Ranking minibinder variants against a Sphingomonas PqqD family protein

The target is a PqqD family protein from Sphingomonas, possibly one domain of it: MTTYRRTSELLEAEVGDELVGLEPRLGHCFGLNSVAADVWRQLEQPQTFAALRDYLLTNYEVESEQCAHELRELLDEMAAKGLVAAEA

The starting minibinder is: SNVVESDKGGDEAFIKRLLRRAKEAKEEVLELRRKRRGRGARLEEEDQERYERLMRNLPGILTIIEFLAELAGTEPARRRLEEVRRVWREVQQ

This is the structural model for those sequences.
Amino acid sequence: MTTYRRTSELLEAEVGDELVGLEPRLGHCFGLNSVAADVWRQLEQPQTFAALRDYLLTNYEVESEQCAHELRELLDEMAAKGLVAAEA
Amino acid sequence: SNVVESDKGGDEAFIKRLLRRAKEAKEEVLELRRKRRGRGARLEEEDQERYERLMRNLPGILTIIEFLAELAGTEPARRRLEEVRRVWREVQQ
Repeated sequence: MTTYRRTSELLEAEVGDELVGLEPRLGHCFGLNSVAADVWRQLEQPQTFAALRDYLLTNYEVESEQCAHELRELLDEMAAKGLVAAEA
Repeated sequence: SNVVESDKGGDEAFIKRLLRRAKEAKEEVLELRRKRRGRGARLEEEDQERYERLMRNLPGILTIIEFLAELAGTEPARRRLEEVRRVWREVQQ
């Protein structure tokens, strides 16, 4: 059971369905598409992979196996950018 | 890709996009205020929720523009700061 949490604090602004975040210490800006923005919002509190997947299945028309695959890729992207971290 | 990182300071197109969104949000706020006056000082639930989202979001957009403009420190950045302050004044009235 893997839990994810935010590892950055961002100044946030919505631009259309996307989210723009500024990490003010280093001046790094991030653009999150609509799906990434939704996941980021869900992570206001730590969430398990299963909880995030279930959220996406409820809110998007996507097949369960494809959802899990795409969510893992998204979380890997966010982790590579220093926005989230996985906890075992 | 789902997440895009942009370098600070040198991305004038990014700052312009944010400023455009701030001006659009300002116009929506002003439109909703006019609509509220015409309906006995009240908005329907959907419009009220949109108004509240706009008012919550606009400070973030403006703060990000100010931060990036300050990092850049150029003459165009000073003009962006003046535009940001004008947006604030119009929304606060």

Every structure and binding outcome here comes from computation rather than measurement.

The first mutant is I64T, in the binder's second helix, where isoleucine rests against target L11, V20 and L22. Relative to the starting design, our initial reference, the predicted effect on binding is unfavorable. The mutant cannot be placed reliably on the target, so its contacts are unknown, but a smaller, polar side chain probably suits this hydrophobic patch poorly. I64 stays.

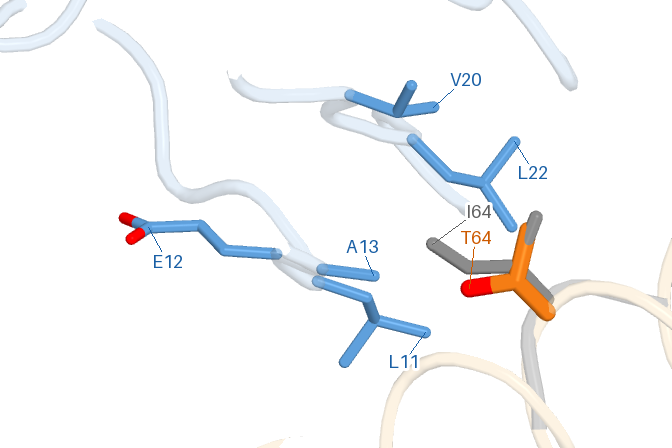
I64T laid onto the reference pose near target L11, V20 and L22, with the old side chain gray, the new one orange and target residues blue. The close-ups each come from a single predicted structure, whose polar contacts are dashed; the discussion ignores those that don't recur across predictions.

G60K replaces a glycine in the same helix that only grazes target E12 and A13. In this variant, the predicted interaction is strengthened, and it becomes the reference. Lysine settles against target A13. The gain may come from that contact, from steadying the helix by removing glycine, or both.

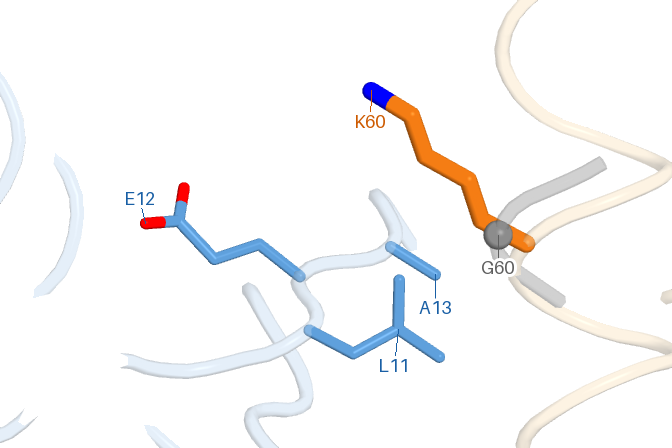
G60K beside target L11, E12 and A13.

K60A shortens that lysine, which contacts target A13. If it is applied, binding is expected to stay flat, so the reference keeps K60. Alanine still reaches A13, suggesting that the part of the side chain nearest the backbone does the useful work.

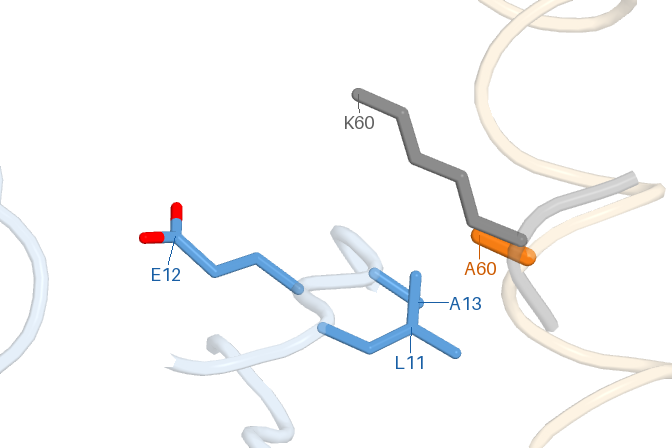
K60A with target L11, E12 and A13.

I64M returns to the isoleucine lying on target L11, V20 and L22. What it does, basically, is reduce predicted binding, and it is dropped. Methionine keeps target V20 and L22 but trades L11 for E12, while binder L68 gains target L22 and binder N57 loses target A13. Hydrophobicity alone seems insufficient here, and isoleucine's shape probably matters.

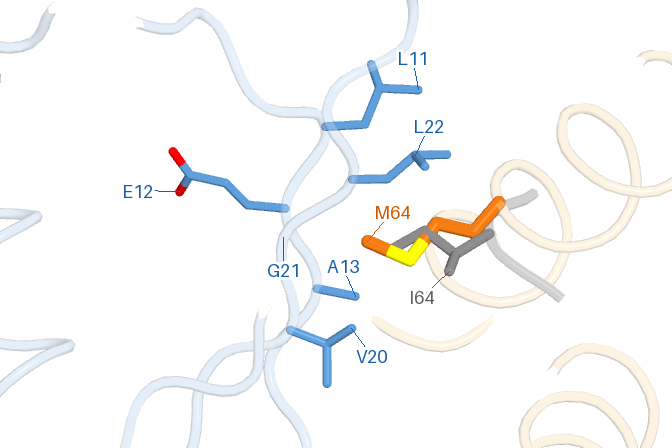
I64M among target L11, E12, V20 and L22.

S6I changes a loop serine just past the binder's strand, in only slight contact with target H28 and C29. The prediction for this pairing is favorable, making it the new reference. I6 lies against target C29 and F30 and forms a backbone hydrogen bond with C29, although binder S1 loses its hydrogen bond to target E77 and binder N57 loses target A13. Serine makes the same backbone bond in the starting design, so the added nonpolar contact is the likelier explanation.

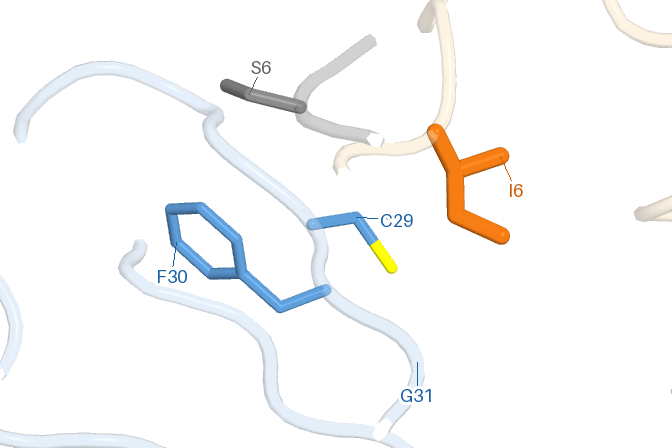
S6I near target C29, F30 and G31, with the old binder laid onto the new pose.

R21W replaces a first-helix arginine that leans on target V15. In this mutant, the modelled interaction is preserved, and the reference stands. Tryptophan also meets V15, and its ring finds no additional partner.

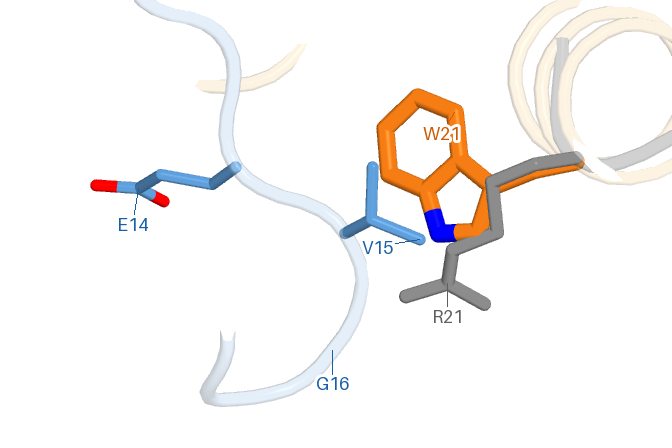
R21W beside target E14, V15 and G16.

N57S alters a second-helix asparagine that touches target E14 and hydrogen bonds to its backbone. If serine goes in, binding is predicted to go down, so N57 stays. Serine has no lasting target contact, probably because it is too short to span the gap.

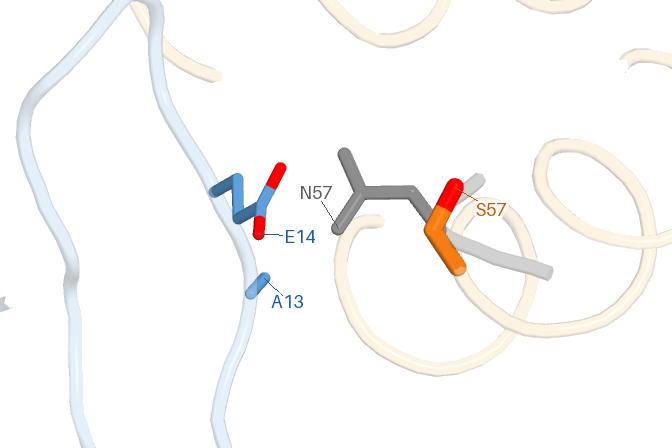
N57S near target A13 and E14.

K8S replaces a first-helix lysine that just brushes target L26 and G27. What this does is leave predicted binding as it was, and it is not carried forward. Serine makes no consistent contact, but there was apparently little to lose.

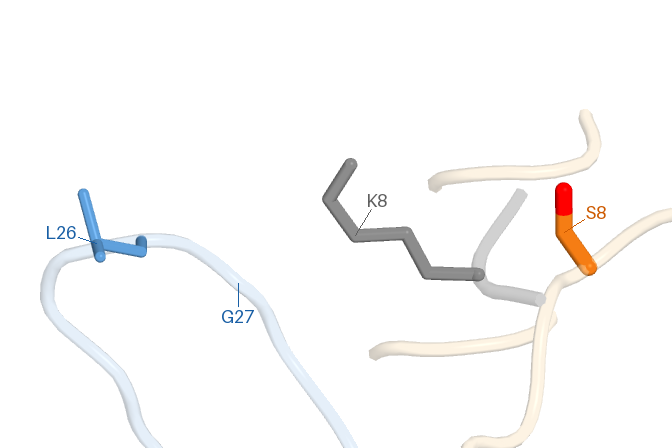
K8S near target L26 and G27.

K60Y puts an aromatic ring in place of the lysine, which in the current reference lies along target L11, E12 and A13. Against this target it is predicted to be unfavorable, and it is set aside. Tyrosine retains only A13. Its rigid bulk may fit poorly this close to the target strand.

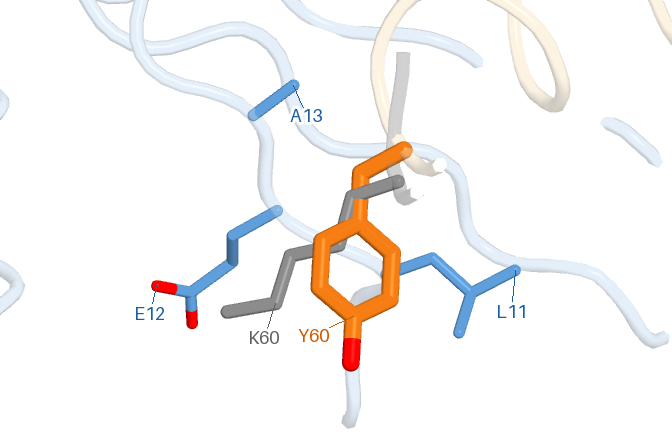
K60Y against target L11, E12 and A13.

F14V shrinks a first-helix phenylalanine that sits on target V20. In this variant, the computed interaction holds steady, leaving the reference unchanged. Valine has no stable target contact, but binder L18 picks up target V20, which may compensate.

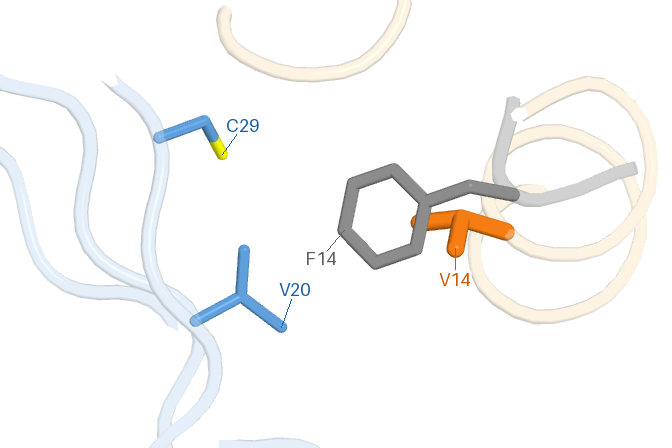
F14V with target V20 and C29.

V4E changes a binder strand residue whose backbone hydrogen bonds to that of target G31. If it is applied, predicted binding stays level, and V4 is retained. Glutamate makes the same bond, as one might expect of an interaction that uses no side-chain atoms.

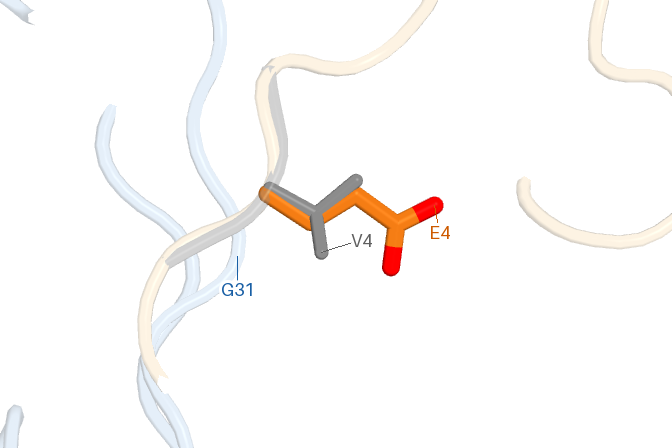
V4E beside target G31.

K60A comes up again, now with I6 present and the lysine touching target L11, E12 and A13. What it does this time is boost predicted binding, and it becomes the reference. Alanine contacts target L11 and A13, the backbone of binder V3 gains a hydrogen bond to target E77, and binder N57 regains target A13. A small side chain may let the helix seat better in this background. The same substitution was neutral before S6I, so its effect seems to depend on context.

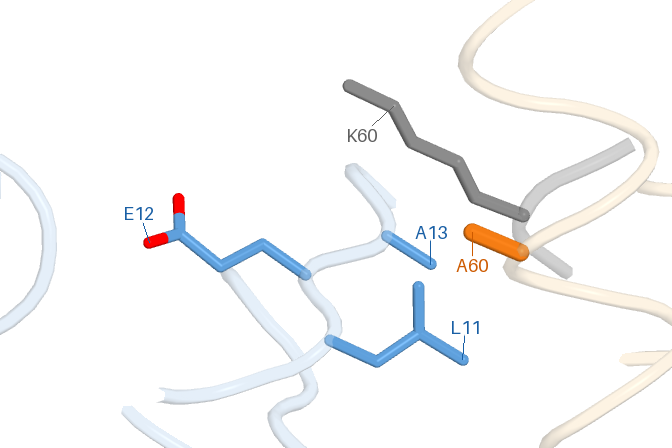
K60A alongside target L11, E12 and A13.

L68S replaces a second-helix leucine that rests on target C29. The predicted effect is strongly unfavorable, so L68 stays. Serine loses hold of the target, and a hydrogen bond gained between binder S1 and target E77 does not make up for it. Leucine probably seals a hydrophobic part of the interface and may also support the binder's own fold.

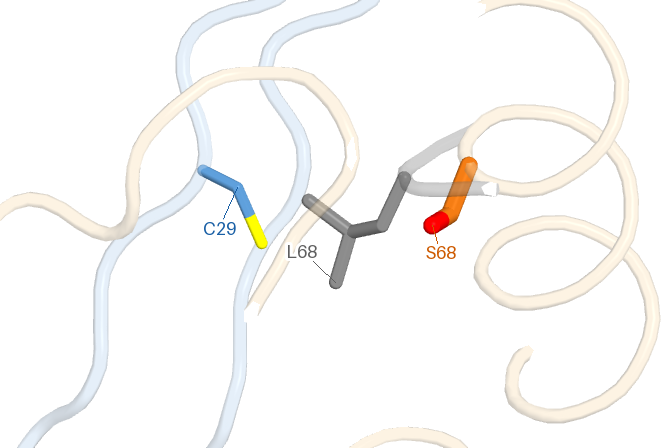
L68S beside target C29.

D11A replaces a first-helix aspartate with no persistent target contact. In this mutant, the predicted interaction is greatly strengthened, and it takes over as the reference. Alanine has no persistent contact either. Elsewhere, binder E5 gains a hydrogen bond to target H28, binder F14 reaches target G31 and binder L18 reaches target V15, while binder I61 loses target A13. The effect looks indirect, perhaps through a steadier helix or removal of an awkward charge, but the contacts do not settle the cause.

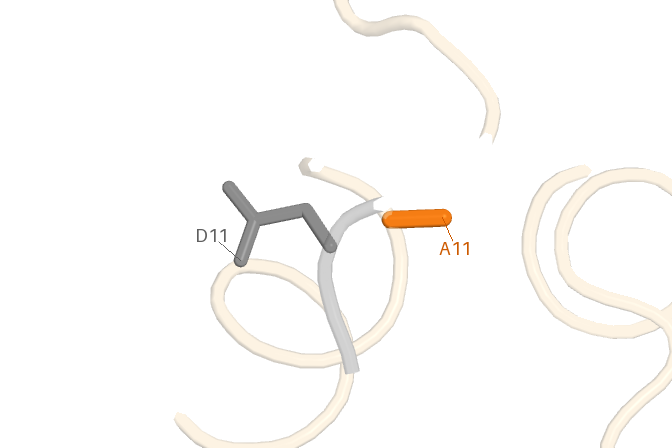
D11A, with no target residue close enough to be drawn.

R50K swaps a second-helix arginine that does not regularly reach the target. If lysine is used, binding is expected to stay flat, and R50 remains. Lysine does not engage the target either, and binder E5 stops leaning on target K81 at no apparent cost.

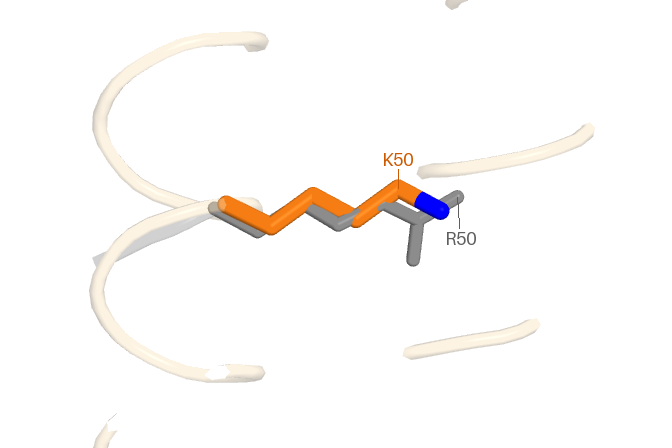
R50K, with no target residue near enough to show.

N57L replaces the asparagine that now touches target A13 and E14 and bonds to the E14 backbone. Basically, it leaves modelled binding where it was, and it is not kept. Leucine contacts only A13. Binder V3 gains target L32, while binder L18 loses target V15 and binder A60 and I64 lose target A13. Taken with N57S, this suggests that reaching the target matters more here than the hydrogen bond itself.

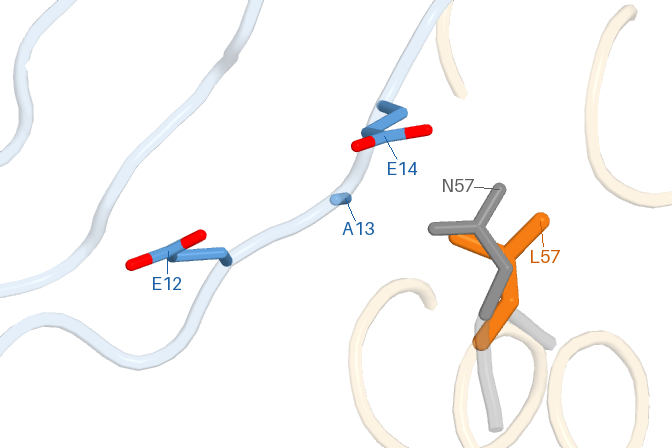
N57L near target E12, A13 and E14.

V4S changes the strand valine, which now both touches target G31 and pairs with its backbone. The prediction is no effect, so V4 stays. Serine gives up the packing but keeps the hydrogen bond, again pointing to the backbone as the important part.

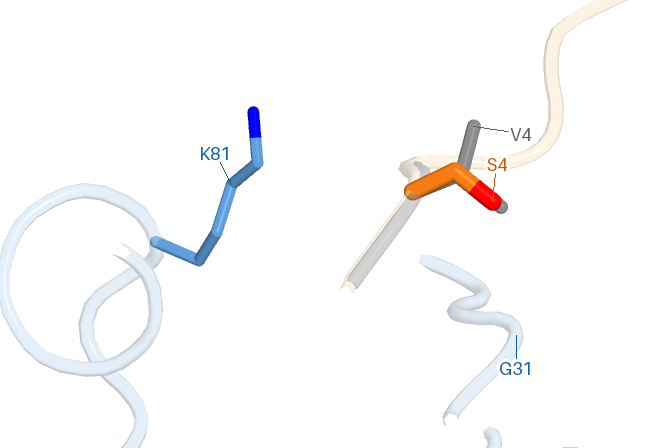
V4S with target G31 and K81.

R17K replaces a first-helix arginine that forms a salt bridge with target E18. In this variant, the predicted interaction is preserved, and the reference keeps R17. Lysine forms the same bridge, so either positive residue appears to serve.

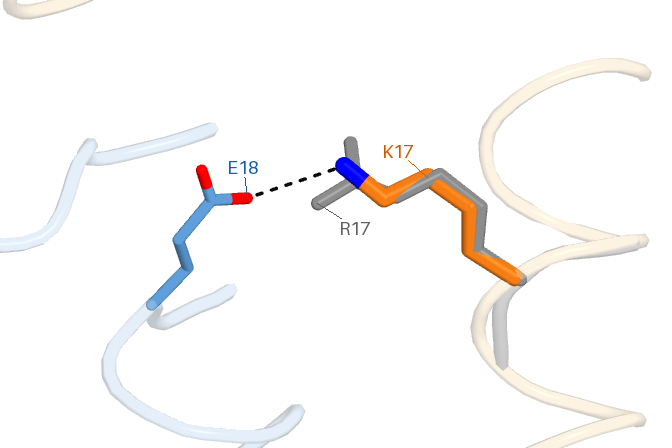
R17K beside target E18.

The best design overall carries S6I, D11A and G60A, the last by way of lysine. Its predicted binding is far better than the start's, and its interface is modelled with confidence.

Its sequence is: SNVVEIDKGGAEAFIKRLLRRAKEAKEEVLELRRKRRGRGARLEEEDQERYERLMRNLPAILTIIEFLAELAGTEPARRRLEEVRRVWREVQQ

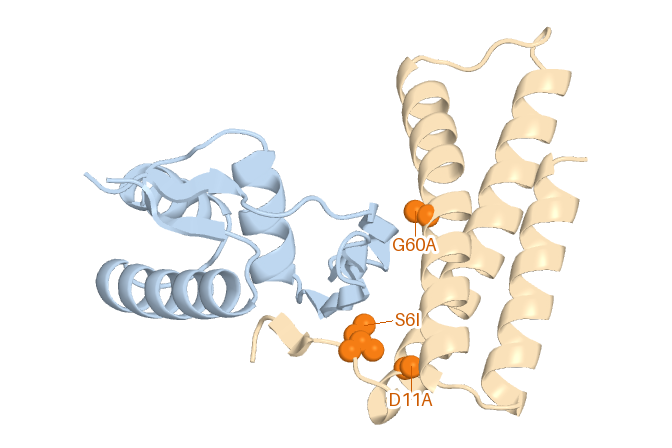
The final complex, with the target pale blue, the binder pale orange and the side chains that differ from the start as orange spheres.

For this target, the predictions favor a binder whose residues 2, 4 and 6 pair through their backbones with target N33, G31 and C29. Binder position 4 accepts valine, glutamate or serine, while position 6 does better with hydrophobic isoleucine than with serine. On the binder's second helix, they favor isoleucine at 64 over target L11, V20 and L22, leucine at 68 against target C29, a small alanine at 60, and a side chain at 57 long enough to reach target A13 or E14.

On the binder's first helix, alanine is strongly preferred to aspartate at 11, while positions 8, 14, 17 and 21 tolerate the substitutions tried. The binder residues predicted to be worth avoiding are glycine or tyrosine at 60, threonine or methionine at 64, serine at 57 and, especially, serine at 68.